Scientist: The target is a ChlI/MoxR AAA lid domain-containing protein.

Target sequence: MQRVYEGINESVCTKIEIDDINRARDVVNDIHMEEKILDYIITIIQATRNPDEHKLDMSHLISFGASPRASIWLGKAAKAHAFLNSRGYVTPQDVKYLAPDVLRHRIILSYEAEAEGITTDDVIDNVLERIEVP

Starting minibinder: MSEEEKRLALIGFLYLKDFAKEIPNGLEVLRRILSGIPDEYMEALEENEIFRKYFKEFEEENQ

A model of the two together, with the target as the first chain:
Amino acid sequence: MQRVYEGINESVCTKIEIDDINRARDVVNDIHMEEKILDYIITIIQATRNPDEHKLDMSHLISFGASPRASIWLGKAAKAHAFLNSRGYVTPQDVKYLAPDVLRHRIILSYEAEAEGITTDDVIDNVLERIEVP
Amino acid sequence: MSEEEKRLALIGFLYLKDFAKEIPNGLEVLRRILSGIPDEYMEALEENEIFRKYFKEFEEENQ
Repeated sequence: MQRVYEGINESVCTKIEIDDINRARDVVNDIHMEEKILDYIITIIQATRNPDEHKLDMSHLISFGASPRASIWLGKAAKAHAFLNSRGYVTPQDVKYLAPDVLRHRIILSYEAEAEGITTDDVIDNVLERIEVP
Repeated sequence: MSEEEKRLALIGFLYLKDFAKEIPNGLEVLRRILSGIPDEYMEALEENEIFRKYFKEFEEENQ
């Protein structure tokens, strides 16, 4: 038992090493994302931060919008989704599919939202419905 | 599914697992993505010992 202290004689089950993860990053990062898709992602994030600027009547529902760093996470998640669906490029559907799961934890609602029974998913769905799809 | 397609599915899972460690709702994001891939791709992953080991480990760590 030499490397990584896993069963060396178990070559049928390939061990996962740091090099394998780095190669996976390179492959998925090569997934194409047009500028219009990147702009779409950024617009979604900005809409959670400044709803009034996007003609969304929900500023009273949001205490803190998603961090700009969430754009990076949503983009990476969308690329992973595209790759696993045998595509070399990201579509708006990839972004919409993952936005709730990526953003749900990154948006903090106001007292008014809680009192009205409004959830972060409700807010995200509204943003996705109202923001122009590229 | 060709062997290359099975390998690519595993690569995608490895990237997703590593990425999911970096975000607060990582297990939920990972499950959401896997639930949306073609059934035959998911079946190929479930047959792969590497997938089963690391997905189980990831679930246990993130409950």

All structures and binding effects here are computed predictions, not measurements.

If the binder carries p.Lys17Leu, would you call it stronger or weaker?

Colleague: Much stronger, by prediction. Lys17, in the binder's first helix, has no stable target contact, whereas leucine grazes target Ile16. Binder Ile11 also gains packing against target Val27, and binder Tyr15 packs and hydrogen-bonds with target Asn29. The benefit may come from a better-seated helix. This variant becomes the template.

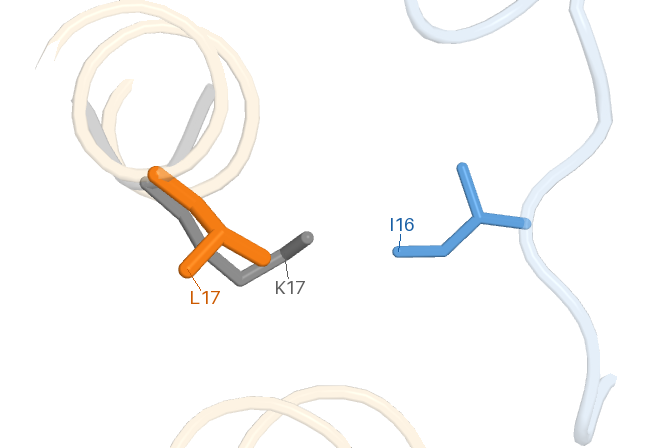
Position 17 in p.Lys17Leu, with the old side chain gray, the new one orange and target Ile16 blue. The close-ups each come from a single predicted structure, whose polar contacts are dashed; the discussion ignores those that don't recur across predictions.

Scientist: With p.Leu16Lys, is binding tightened or loosened?

Colleague: Greatly loosened, by the look of the prediction. Leu16, in the binder's first helix, lightly touches target Ala80, and the lysine variant cannot be placed reliably. A charge is probably costly beside that nonpolar surface. The template stays.

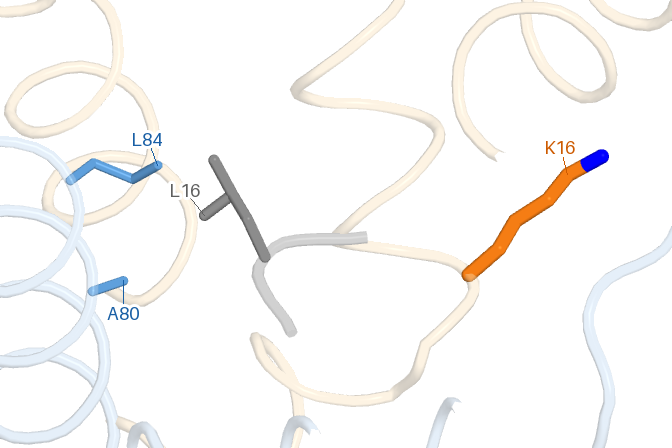
The p.Leu16Lys variant laid onto the template's pose, with target Ala80 and Leu84.

Scientist: Is binding diminished in the p.Asp18Glu variant?

Colleague: Yes, predicted binding is sharply diminished. Either residue at this first-helix position rests against target Ile21, but only aspartate forms a salt bridge with target Arg25. Binder Tyr15 also loses its packing with target Asn29. Glutamate's extra carbon seems to misplace the charge, so the template keeps Asp18.

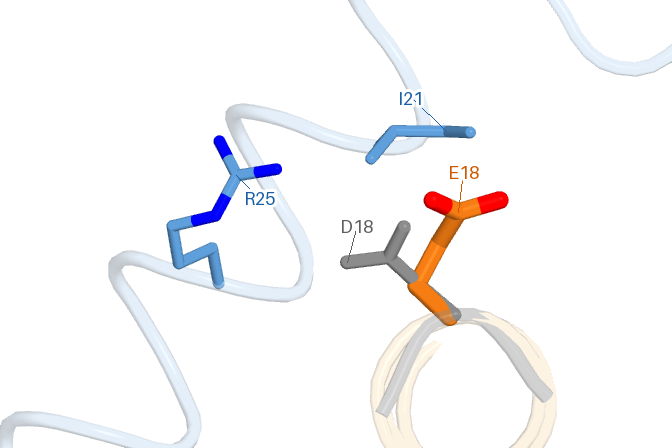
The p.Asp18Glu site beside target Ile21 and Arg25.

Scientist: Does p.Glu28Tyr + p.Ile33Met favour binding or disfavour it?

Colleague: It strongly disfavours predicted binding. In the binder's second helix, Glu28 forms a salt bridge with target Arg104 and a hydrogen bond with target His105, while Ile33 nestles against target Ala77, His81 and Leu98. The variant has no dependable pose, and neither mutation can be blamed individually. Both are dropped.

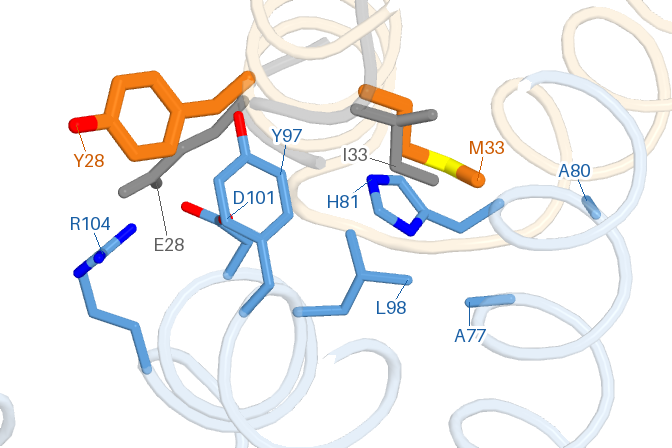
The p.Glu28Tyr + p.Ile33Met sites, with target residues including His81, Leu98 and Arg104.

Scientist: Could p.Tyr54Arg boost affinity for the target?

Colleague: No, it is expected to reduce it severely. Tyr54, in the binder's fourth helix, lies against target Lys15 and Ile16 and hydrogen-bonds to the latter's backbone. Arginine holds no lasting contact, and binder Leu8, Ile11 and Tyr15 lose packing too. The ring may steady the wider interface, and the template retains it.

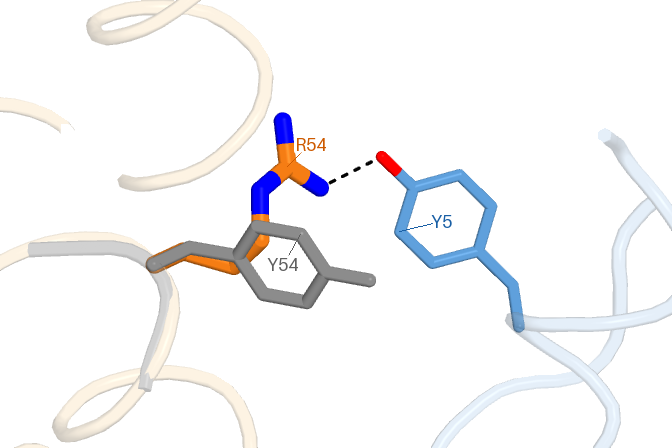
The p.Tyr54Arg site and target Tyr5, with the old binder laid onto the new pose.

Scientist: What happens when the binder carries p.Ile33Trp?

Colleague: Modelled binding deteriorates badly. Isoleucine fits against target Ala77, His81 and Leu98, but with tryptophan no convincing complex emerges. The double ring is probably too bulky for that space, so the template is unchanged.

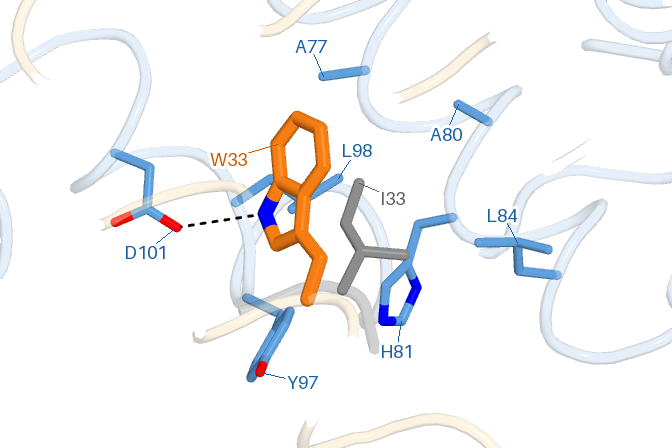
The p.Ile33Trp site among target residues including Ala77, His81 and Leu98.

Scientist: Would p.Ile33Lys make a stronger or weaker binder?

Colleague: A far weaker one, as computed. The binding arrangement again becomes uncertain. Lysine is flexible, but taking over isoleucine's largely nonpolar contacts would presumably strip water from its charge without compensation. The template keeps Ile33.

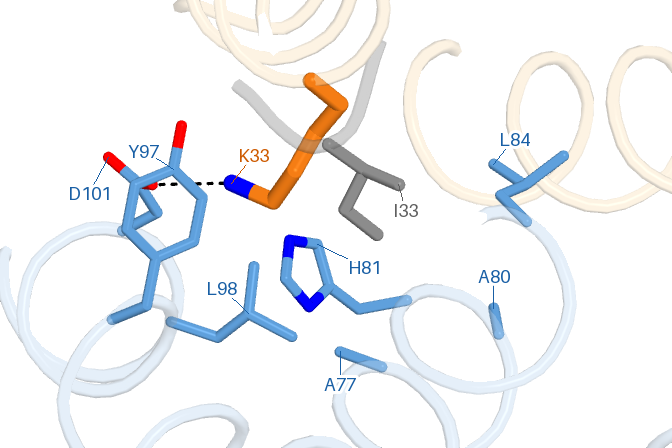
The p.Ile33Lys site, with target residues including Ala77, Leu84 and Leu98.

Scientist: Does p.Tyr54Lys tighten or loosen binding?

Colleague: It loosens it greatly in the prediction. Lysine forms a salt bridge with target Glu17, but gives up tyrosine's packing and backbone hydrogen bond. Packing also disappears between binder Tyr15 and target Asn29, and between binder Tyr41 and target Leu84. The charge pair appears a poor trade, and the template stands.

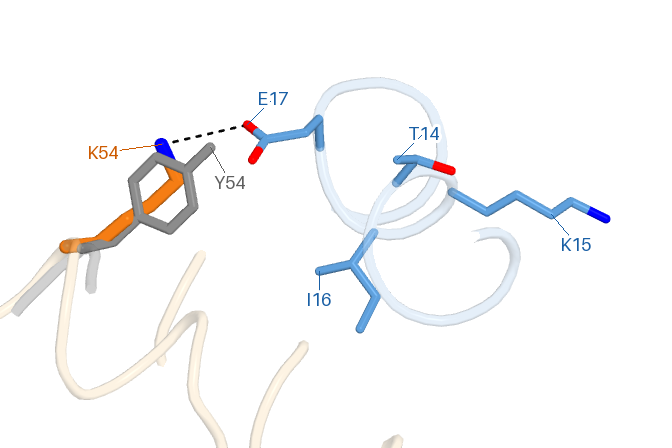
The p.Tyr54Lys site alongside target Thr14, Lys15, Ile16 and Glu17.

Scientist: Is binding diminished with p.Ala9Phe?

Colleague: Yes, computed binding falls steeply. Ala9, in the binder's first helix, just reaches target Leu84, and phenylalanine leaves the complex without a trustworthy pose. A light contact need not mean there is room for a ring. Alanine stays.

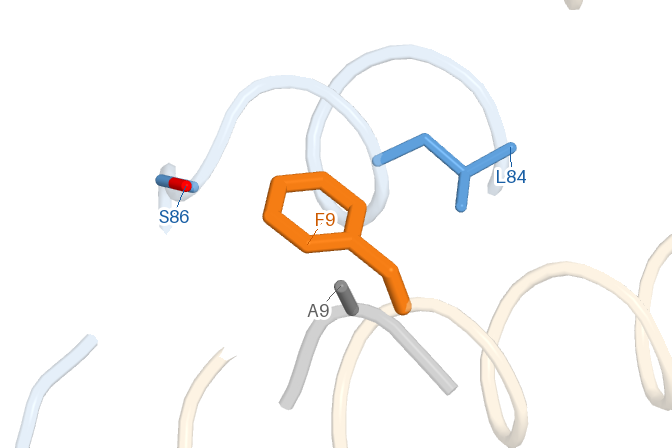
The p.Ala9Phe site near target Leu84 and Ser86.

Scientist: Does p.Leu16Ala favour binding or disfavour it?

Colleague: It favours it, according to the prediction. Alanine brushes target Ala80 just as leucine does. Elsewhere, binder Arg32 gains packing with target Leu98 and the backbone of binder Gly36 hydrogen-bonds to target Asn85, although binder Ile33 loses its packing with target His81. A small, uncharged residue may let the neighbouring helix settle better. This is the new template.

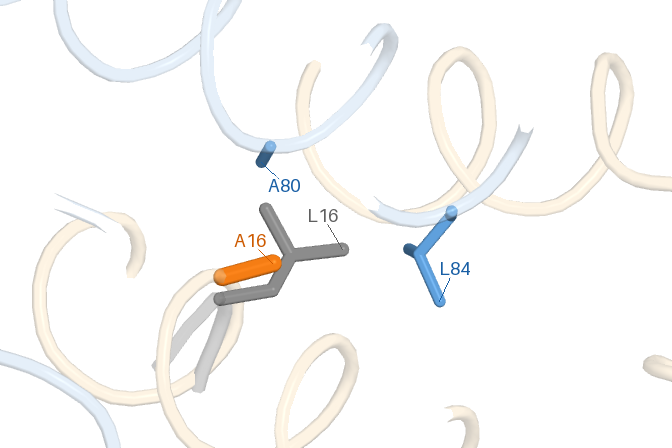
The p.Leu16Ala site with target Ala80 and Leu84.

Scientist: Could p.Ile11Leu + p.Lys53Glu boost binding?

Colleague: No, a large reduction is predicted. Ile11, in the binder's first helix, contacts target Ala24, Val27 and Phe83, of which leucine keeps only Ala24. Lys53, in its fourth helix, packs against target Thr14 and hydrogen-bonds to that backbone, while glutamate makes no persistent contact. Binder Tyr54 also loses target Ile16. Either mutation could be responsible, and neither is kept.

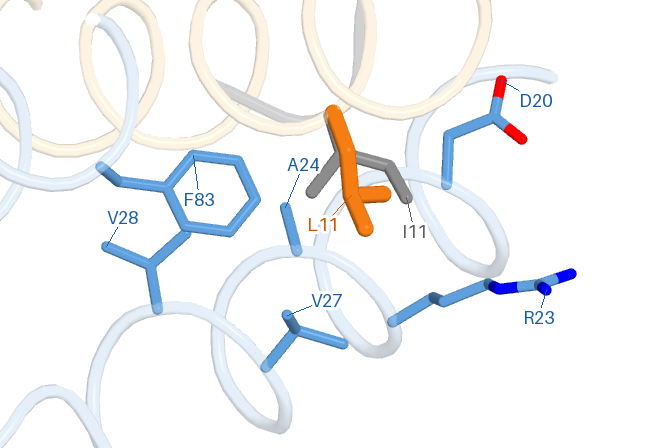
The p.Ile11Leu site, with target residues including Ala24, Val27 and Phe83.

Scientist: What happens to binding with p.Tyr15Phe?

Colleague: It is expected to deteriorate sharply. The ring, on the binder's first helix, still meets target Ala24, Val28, Lys76 and Ala80. Removing the hydroxyl, however, costs the hydrogen bond to target Asn29 and packing with both that residue and target Arg25. This suggests the polar tip is an anchor, and the template keeps tyrosine.

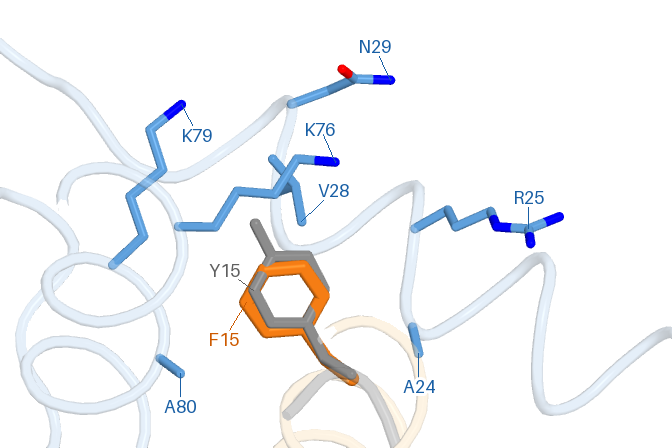
The p.Tyr15Phe site among target residues including Arg25, Val28 and Asn29.

Scientist: Would you call a p.Gly12Tyr binder stronger or weaker?

Colleague: Much weaker, going by the prediction. Gly12, in the binder's first helix, skims target Phe83 and Leu84, and the tyrosine variant finds no reliable placement. Having no side chain probably lets the helix approach closely, so glycine remains.

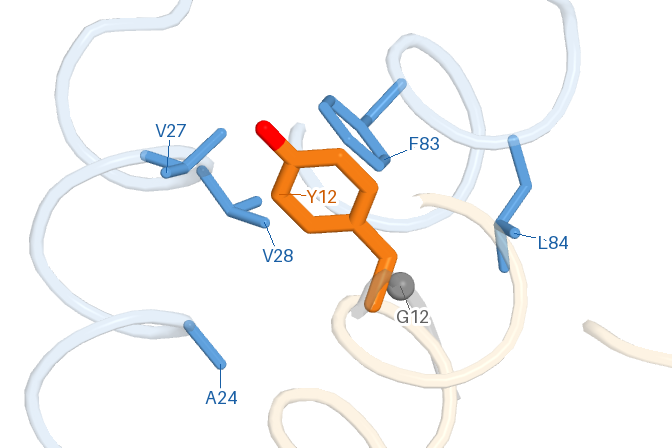
The p.Gly12Tyr variant laid onto the template's pose, with target residues including Phe83 and Leu84.

Scientist: With p.Ser35Met, is binding tightened or loosened?

Colleague: Seemingly neither, as modelled. Ser35, in the binder's second helix, hydrogen-bonds to target Tyr97, which methionine merely grazes. Binder Phe19 meanwhile gains packing with target Ala80. The hydrogen bond looks dispensable, but with no advantage the template stays.

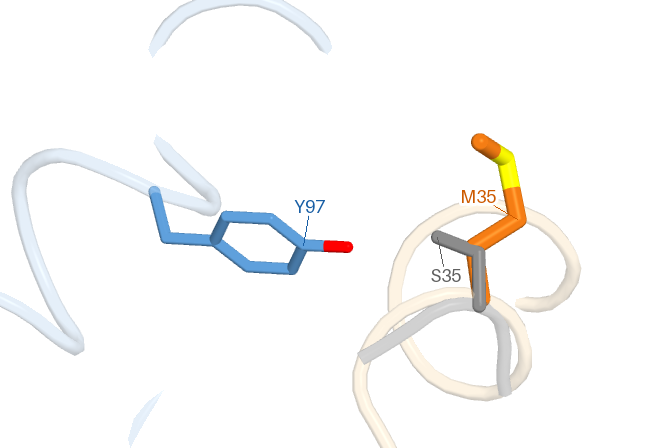
The p.Ser35Met site beside target Tyr97.

Scientist: Is binding diminished in the p.Ile11Phe + p.Ile23Trp variant?

Colleague: Yes, heavily, in the prediction. Binder Phe11 keeps target Ala24 and Phe83 but exchanges target Val27 for Asp20 and Arg23. In the binder's loop, Trp23 keeps isoleucine's contact with target Trp73 and adds target Lys76. These contacts don't readily explain the loss or assign it to either mutation. Both are discarded.

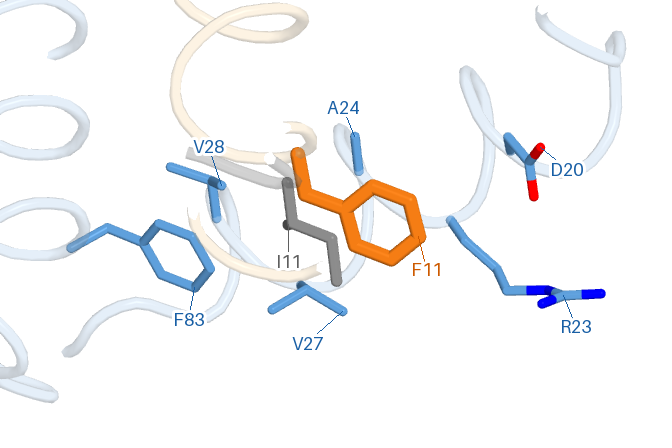
The p.Ile11Phe site, with target residues including Asp20, Arg23, Val27 and Phe83.

Scientist: Does p.Arg32Gly favour binding or disfavour it?

Colleague: Neither, the prediction suggests. Arg32, in the binder's second helix, hydrogen-bonds with target Tyr97, leans on target Leu98 and forms a salt bridge with target Asp101. Glycine only brushes those residues. Binder Glu28, however, no longer sits close to the like charge of target Asp101 and gains packing with target His105, which may compensate. The template keeps arginine.

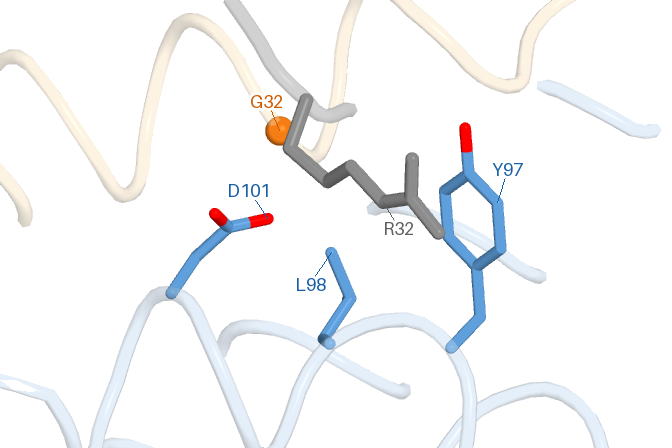
The p.Arg32Gly site with target Tyr97, Leu98 and Asp101.

Scientist: Could p.Glu28Ser boost affinity?

Colleague: No, computed affinity stays about level. Serine gives up glutamate's bonds to target Arg104 and His105, but replaces the like-charge encounter with target Asp101 with a hydrogen bond. Those effects plausibly cancel, and the template is unchanged.

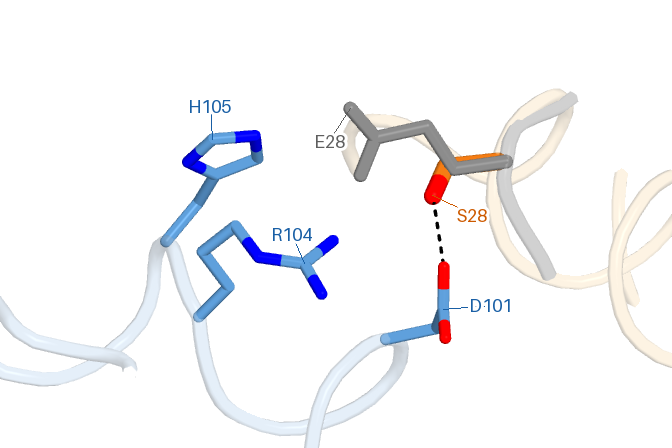
The p.Glu28Ser site near target Asp101, Arg104 and His105.

Scientist: What happens when the binder carries p.Arg7Asp + p.Phe19Val?

Colleague: Predicted binding improves. Both positions lie in the binder's first helix, where neither arginine nor aspartate at position 7 holds a target contact. Binder Phe19 meets target Trp73, Lys76 and Ala77, while valine retains only Lys76. The contacts don't explain the gain, and neither mutation alone can take credit. Both enter the template.

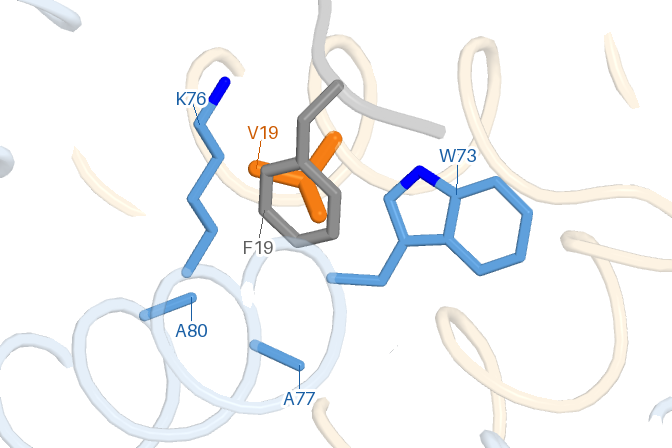
The p.Phe19Val site with target Trp73, Lys76, Ala77 and Ala80.

Scientist: Would p.Leu14Val give a stronger or weaker binder?

Colleague: Neither; modelled binding is comparable. Leu14, in the binder's first helix, lightly touches target Asp20 and Ala24, whereas valine packs with target Ile16, Ile21 and Ala24. Binder Lys53 and Tyr54 also pick up contacts with target Thr14 and Lys15, respectively. The additions bring no evident benefit, so leucine stays.

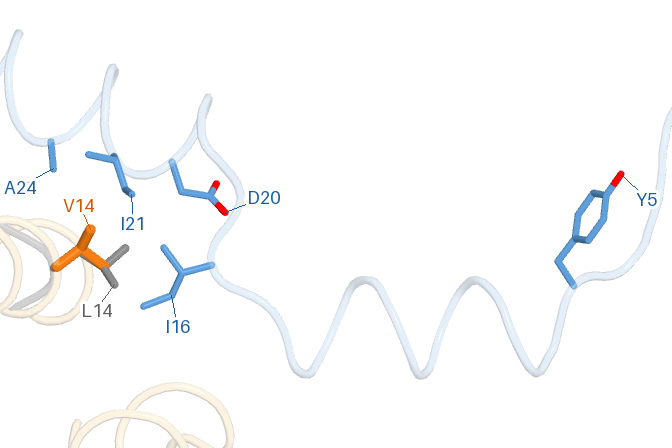
The p.Leu14Val site among target residues including Ile16, Ile21 and Ala24.

Scientist: Which design ranks best overall?

Colleague: The template carrying p.Arg7Asp + p.Leu16Ala + p.Lys17Leu + p.Phe19Val. It is predicted to bind far better than the start, and its interface is modelled with confidence.

Its sequence: MSEEEKDLALIGFLYALDVAKEIPNGLEVLRRILSGIPDEYMEALEENEIFRKYFKEFEEENQ

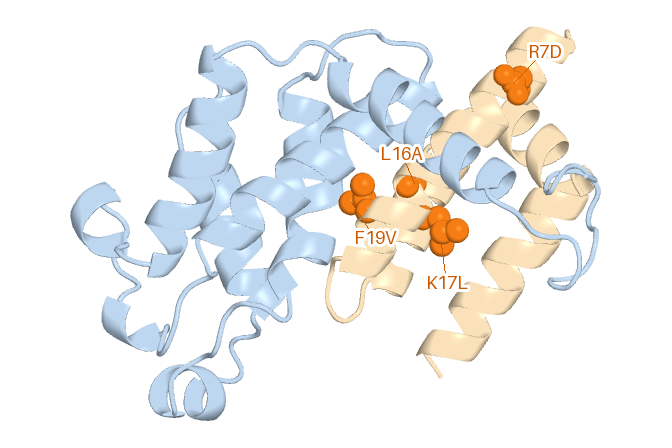
The whole final complex, with the target pale blue, the binder pale orange and side chains that differ from the start as orange spheres.

Scientist: So what does this target want from a binder?

Colleague: The predictions favour a closely fitted first helix. On the binder, that means Ile11 against target Ala24, Val27 and Phe83, Tyr15 with its hydroxyl reaching target Asn29, and the short Asp18 paired with target Arg25. They also favour small residues at binder positions 9, 12 and 16, leucine over lysine at 17, and Asp7 with Val19 as a pair.

In the binder's second helix, position 33 suits a medium-sized nonpolar side chain such as isoleucine, facing target Ala77 and Leu98. The polar contacts of binder positions 28, 32 and 35 look individually replaceable. Binder position 54 does better with tyrosine than with lysine or arginine, although its contacts vary between templates.

The things to avoid, on these predictions, are bulky rings at binder positions 9, 12 and 33, lysine at 16 or 33, and seemingly conservative mutations that break the polar bonds of binder Tyr15 or Asp18.